The target is putative redox-active disulfide protein 2 from Bacteroidales, or possibly one domain of it.

Target sequence: MNIMVIGAGCSACSLLYNNTVMAAQELGIDTEIVFEHDISKGLAYEVLQLPALIINDKVAAYGKDLSVDKVKKILEEYV

Starting binder: GPEEFRNFSSEERRARNEYLAYLIEHNSSRSDSKLVRLLVRFIRLLRRLNPRMARSALRFLRRELRRRGLESIFREVMRELRQ

Computed backbone of the complex, before any changes:
């Protein structure tokens, strides 16, 4: 399992990254979470909105309102 | 639940425009070819999902590139999209 957050470095993007780190910790997921700041790379994953959560090289979710609990529910589908 | 495509939100339009603006801002270098490729790819992806969003994105892109003095980029994007 690989996990990446793509974002332009704004507060909403950092929040998704931090929420993803916290959600993974709560689930006991040991994977390092990558914070990718080169937003042009989002197009390779067909991302059309930022920030975005990428799991196993596919968009799992995007947007500015992904709480720790929402990210946990998403991650649970991959364990 | 089932996805409804009847309405796309102003939030989705705003998010699309923000991403396009970031692409322009971060890739407005001396080499225009990378920016053209990125914009063409964005529009092609969007067109596959929602042709109306792609058309409105092109209107936004035209205005934004003109405002920045980059009309040649928009013309090249349109040339590539015809292929």
């Amino acid at each position: 399992m690989n996990i990446m957050v793509i974002g332009a470095g704004c507060s909403a993007c950092s929040l998704l990254y931090n929420n993803t780190v916290m959600a993974a910790q709560e689930l006991g997921i040991d994977t390092e979470i990558v914070f990718e700041h080169d937003i042009s790379k989002g197009l390779a994953y067909e991302v059309l909105q930022l920030p975005a959560l990428i799991i196993n090289d596919k968009v799992a979710a995007y947007g500015k309102d992904l709480s720790v609990d929402k990210v946990k529910k998403i991650l649970e589908e991959y364990v | 639940g089932p996805e409804e495509f009847r309405n796309f939100s102003s939030e989705e339009r705003r998010a699309r425009n923000e991403y396009l603006a970031y692409l322009i801002e971060h890739n407005s270098s001396r080499s225009d070819s990378k920016l053209v490729r990125l914009l063409v790819r964005f529009i092609r992806l969007l067109r596959r999902l929602n042709p109306r969003m792609a058309r409105s994105a092109l209107r936004f892109l035209r205005r934004e590139l003109r405002r920045r003095g980059l009309e040649s980029i928009f013309r090249e994007v349109m040339r590539e999209l015809r292929q």

All structures and binding outcomes here are computed predictions, and none comes from an experiment.

## Candidate 1: Y19Q

Problem: What happens when Y19, in the binder's second helix, becomes glutamine?

Solution: Y19Q is a far poorer predicted binder. Tyrosine hydrogen-bonds to the backbone of target I39 and lies against I39, V47, L48, Q49 and L50. Glutamine yields no reliable binding arrangement, perhaps because it cannot cover this largely nonpolar patch.

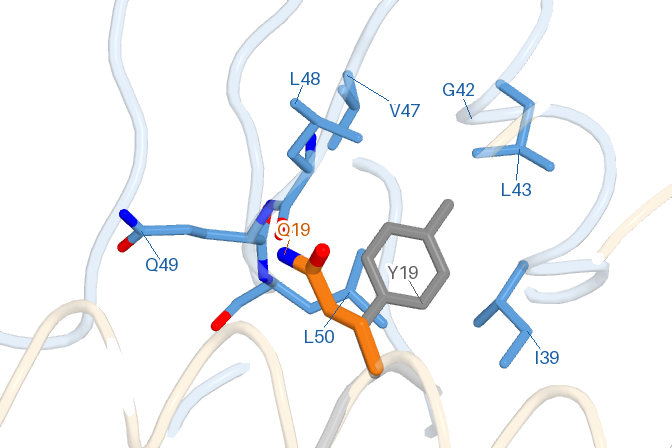
Y19Q overlaid on the earlier pose near target I39 and V47–L50, with the old side chain gray, the new orange and target residues blue. Dashes in these pictures mark polar contacts in a single prediction; the text follows the consensus of the predictions, so the two can differ.

## Candidate 2: Y22A

Problem: How does alanine compare with Y22, one turn further along?

Solution: Y22A ranks better and becomes the best design so far. Tyrosine rests against target A8 and I39, whereas alanine only grazes I39. Binder R41 also loses its hydrogen bond to the target's L43 backbone, so the contacts do not explain the gain.

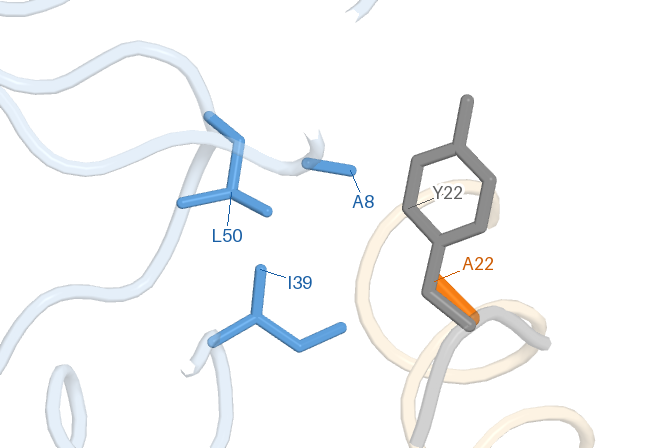
Y22A beside target A8, I39 and L50.

## Candidate 3: L49R

Problem: What does arginine do in place of L49, in the binder's third helix?

Solution: L49R is predicted to be advantageous and is kept alongside Y22A. Leucine hardly reaches target L48. Arginine lies against it, forms a salt bridge with target E46 and hydrogen-bonds to that residue's backbone, while binder Y19 gains contact with target L43. A long, positive side chain seems to suit this loop's neighboring acidic and nonpolar residues.

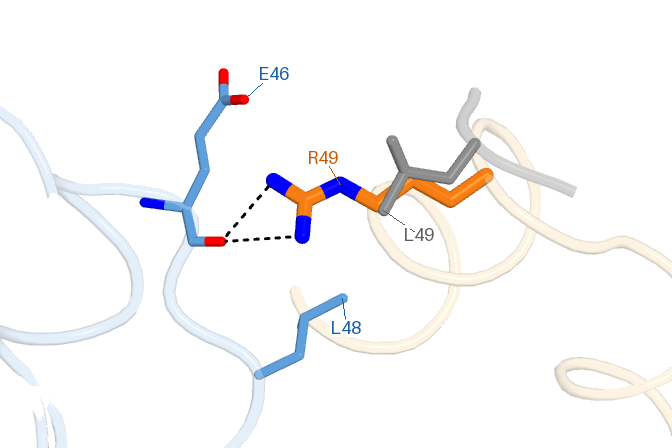
L49R beside target E46 and L48.

## Candidate 4: F42Y

Problem: What follows from adding a hydroxyl to F42, in the binder's third helix?

Solution: F42Y is predicted to be severely damaging. Phenylalanine sits against target L43 and L48, but with tyrosine the binder cannot be placed with confidence. The hydroxyl may lack room or a hydrogen-bonding partner among these leucines.

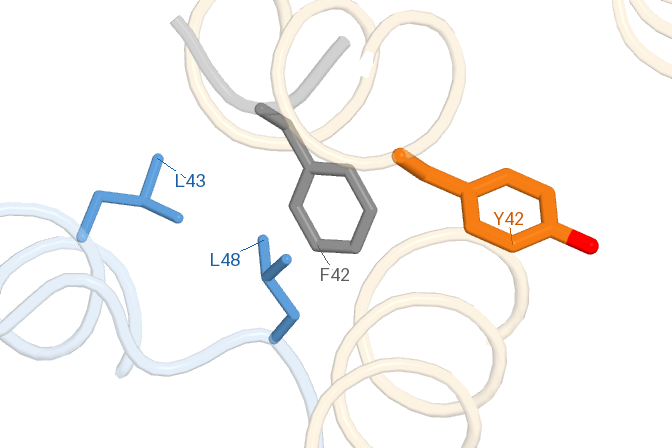
F42Y overlaid on the earlier pose near target L43 and L48.

## Candidate 5: N27H

Problem: How does histidine fare at N27, in the binder's second helix?

Solution: N27H ranks about level with the best design so far and is not kept. Asparagine has no lasting target contact, and histidine only brushes target S40, probably too lightly to matter.

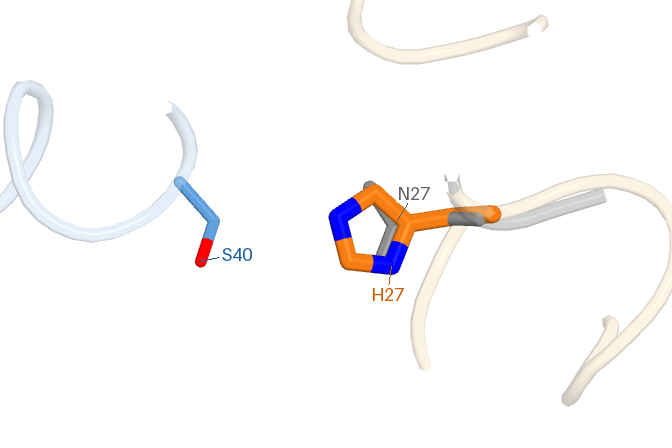
N27H beside target S40.

## Candidate 6: Y19V

Problem: What is the effect of valine at binder position 19?

Solution: Y19V ranks far worse. Tyrosine spans target I39, L43 and V47–L50, and valine leaves the binding arrangement uncertain. Although nonpolar, it is probably too short to bridge these residues, and its side chain cannot hydrogen-bond to the I39 backbone.

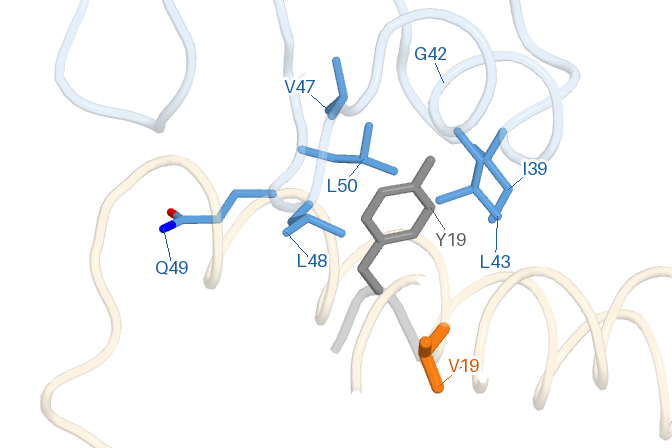
Y19V overlaid on the earlier pose near target I39, L43 and V47–L50.

## Candidate 7: R41Y

Problem: How does tyrosine compare with R41, in the binder's third helix?

Solution: R41Y makes a poorer predicted binder. Both side chains contact target L43, but binder R49 loses its hydrogen bond to the target's E46 backbone. The rigid ring may disturb the neighboring fit.

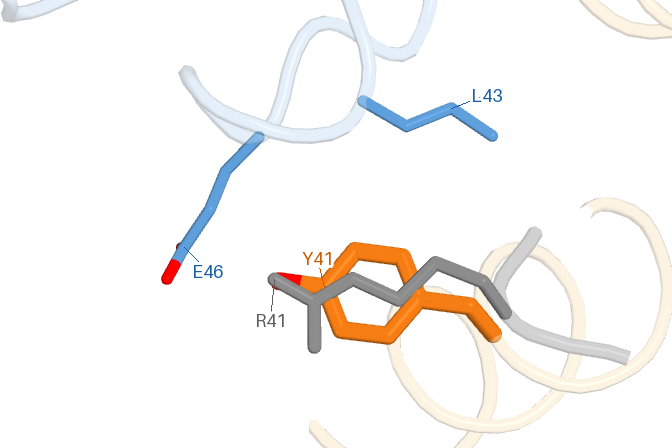
R41Y beside target L43 and E46.

## Candidate 8: F42Q

Problem: What happens when binder F42 becomes glutamine?

Solution: F42Q ranks far worse. Glutamine trades the ring's contacts with target L43 and L48 for a hydrogen bond to the V47 backbone. Binder Y19 loses target L43, binder L46 loses target L48, binder L23 shifts from target S40 to L43, and binder N27 gains a hydrogen bond to S40. The new bonds apparently cannot replace the nonpolar packing.

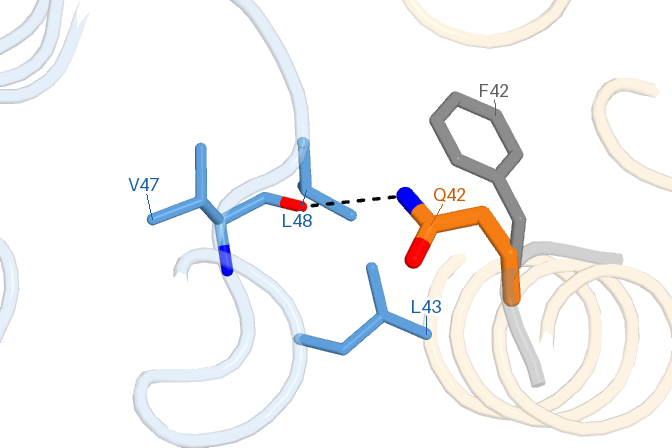
F42Q beside target L43, V47 and L48.

## Candidate 9: L38A

Problem: What does alanine do at L38, in the binder's third helix?

Solution: L38A is a much poorer predicted binder. Leucine covers S40 and L43 on the target's helix, and with alanine no dependable pose emerges. A lone methyl group probably leaves a gap.

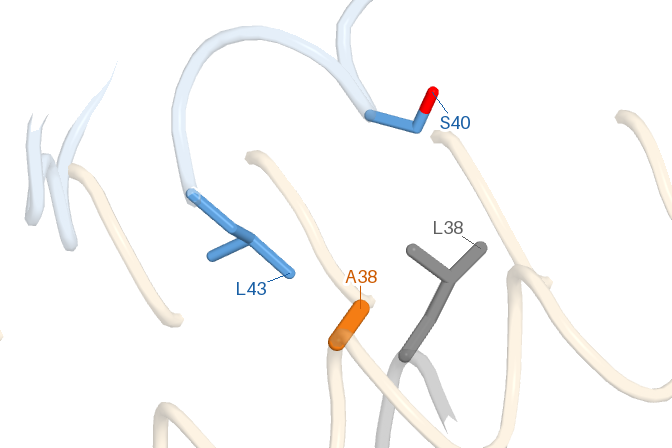
L38A overlaid on the earlier pose near target S40 and L43.

## Candidate 10: L23V

Problem: How does valine fare at L23, in the binder's second helix?

Solution: L23V is predicted to be strongly damaging. Leucine meets target I39 and S40, while the shorter valine scarcely reaches I39. Binder N27 gains a hydrogen bond to S40, but binder H26 loses contact with I39, and binder R49 loses its bond to the target's E46 backbone. Leucine's reach seems to help seat the binder.

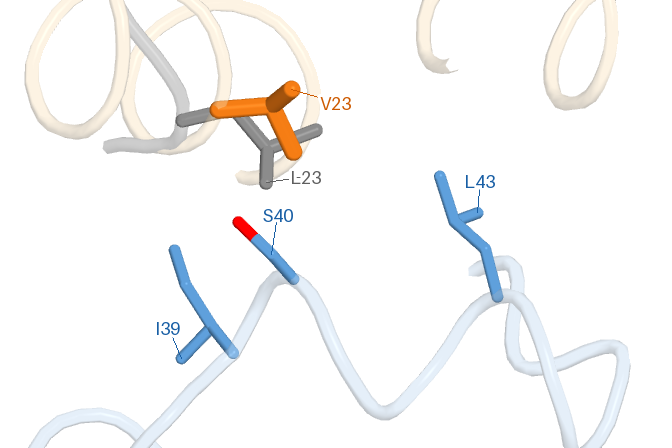
L23V beside target I39, S40 and L43.

## Candidate 11: Y19H

Problem: What is the effect of histidine's ring at binder position 19?

Solution: Y19H ranks far worse. Histidine retains target V47, L48 and L50 and hydrogen-bonds to the L48 backbone, but gives up I39, L43 and Q49, including the I39 backbone bond. Binder H26 also loses I39. The smaller ring appears unable to span both the target's loop and its helix.

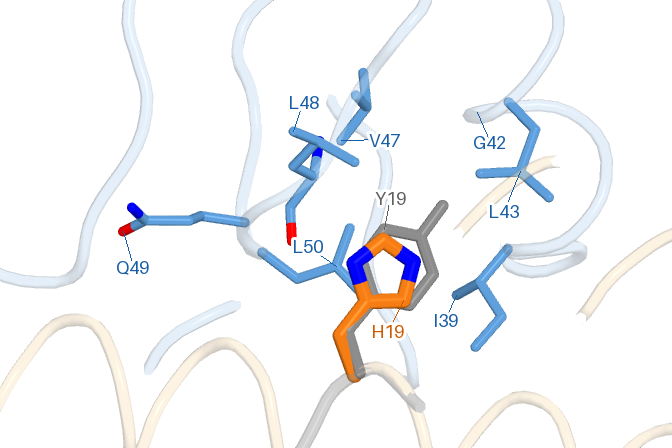
Y19H beside target I39, L43 and V47–L50.

## Candidate 12: H26Q

Problem: How does glutamine compare with H26, in the binder's second helix?

Solution: H26Q is a better predicted binder and joins Y22A and L49R in the best design so far. Like histidine, glutamine rests against target I39, but it adds hydrogen bonds to the backbones of target H37 and I39. Its flexible side chain likely positions the amide, both a donor and an acceptor, to meet them.

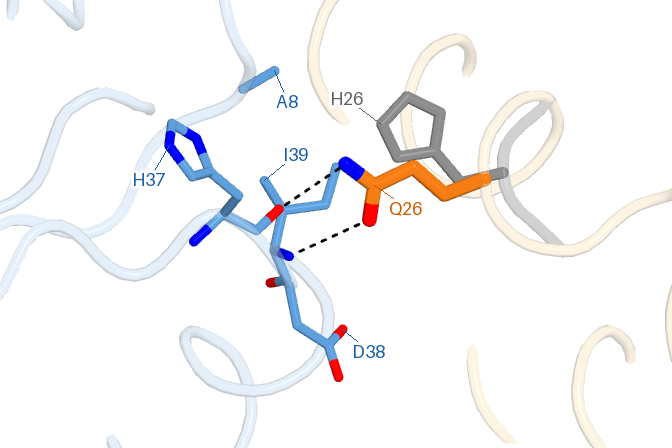
H26Q beside target H37, D38 and I39.

## Candidate 13: N7E

Problem: What follows from a negative charge at N7, in a binder loop?

Solution: N7E is predicted to be neutral and is not kept. Neither side chain makes steady contact with the target, which probably accounts for the lack of effect.

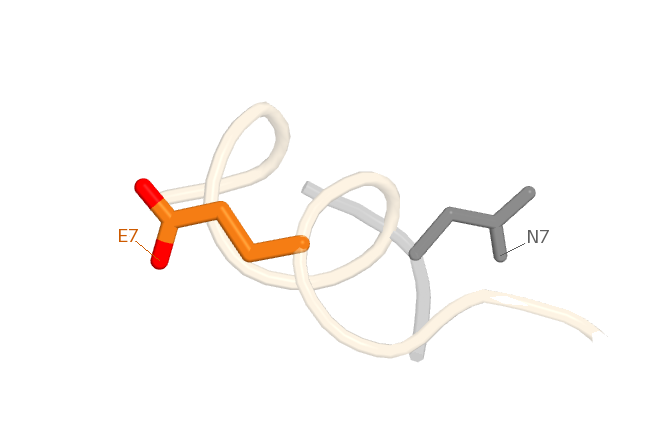
N7E with the old binder overlaid on the new pose and no target residue near enough to draw.

## Candidate 14: L38I

Problem: What happens when binder L38 becomes its isomer, isoleucine?

Solution: L38I is predicted to be tolerated, with no clear gain, so leucine stays. Isoleucine keeps target S40 but loses L43, which binder L45 picks up. Together with L38A, this suggests that nonpolar bulk matters more here than exact shape.

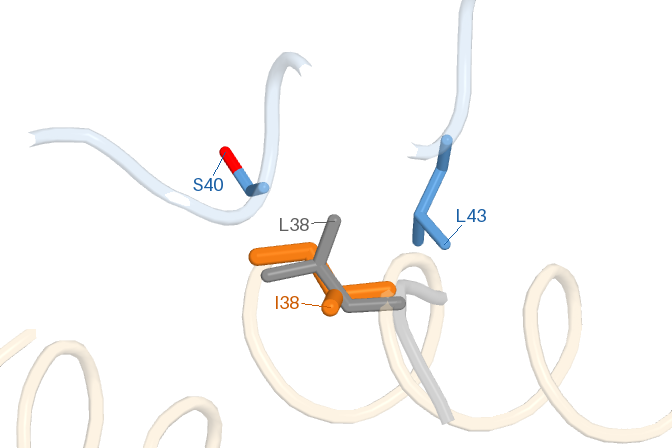
L38I beside target S40 and L43.

## Candidate 15: N27H

Problem: How does histidine fare at binder position 27 with Q26 next door?

Solution: N27H again ranks about the same and is left out. Where asparagine has no steady partner, histidine now hydrogen-bonds to target D38 and lies against S40. These added contacts bring no clear predicted benefit, and the structure does not show why.

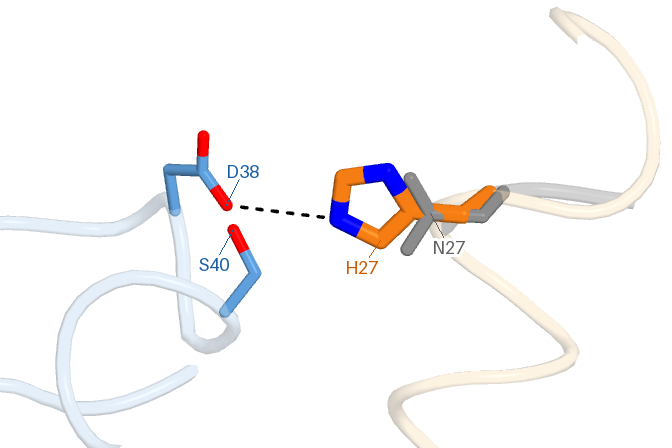
N27H beside target D38 and S40.

## Candidate 16: R49Q

Problem: What does glutamine do in place of binder R49?

Solution: R49Q is predicted to be tolerated but no better, so arginine remains. In the best design so far, arginine hydrogen-bonds to the target's E46 backbone and contacts L48, while glutamine only skims both. The earlier gain over leucine may therefore owe more to a long, polar side chain than to charge or those particular contacts.

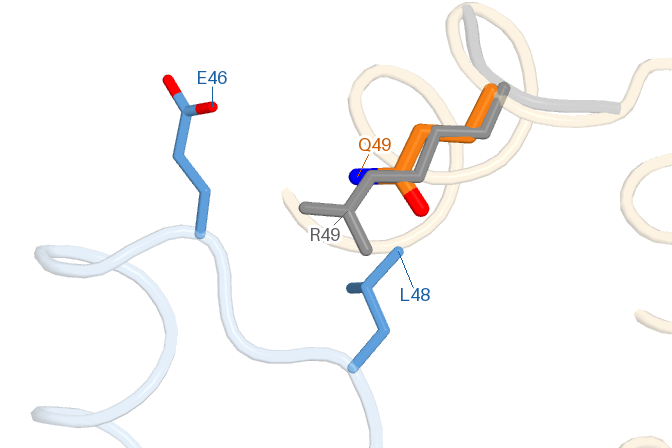
R49Q beside target E46 and L48.

## The final design

The best design overall carries Y22A+L49R+H26Q. It ranks far better than the starting binder, and its interface is predicted with confidence.

Final binder: GPEEFRNFSSEERRARNEYLAALIEQNSSRSDSKLVRLLVRFIRLLRRRNPRMARSALRFLRRELRRRGLESIFREVMRELRQ

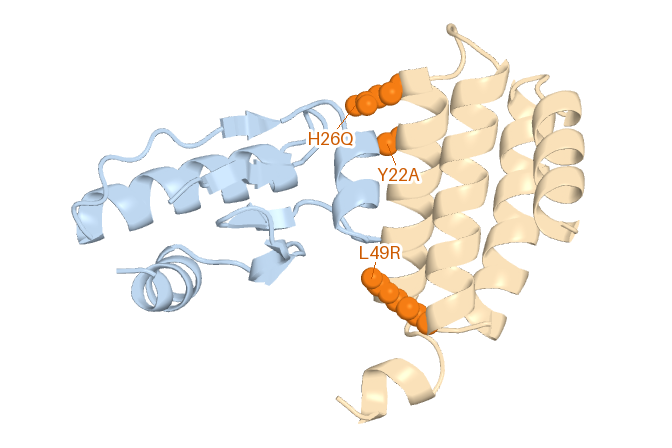
The final complex, with the target pale blue, the binder pale orange and the substituted side chains as orange spheres.

## What this target wants

The predictions favor close nonpolar packing over target I39, L43 and L48. Binder position 19 needs the reach and hydrogen bond of tyrosine, 42 prefers phenylalanine, 23 leucine, and 38 leucine or isoleucine. Shortening these side chains, or adding polarity at 42, is predicted to be very costly.

Around this core, the predictions favor alanine over tyrosine at binder position 22, glutamine at 26 to meet the target's backbone, arginine over tyrosine at 41, and arginine or glutamine at 49. Binder E18 and R48 form modelled salt bridges with target K64 and E46, respectively, though neither is tested by substitution. Avoid giving up core packing for a new hydrogen bond, since the candidates that do so rank far worse.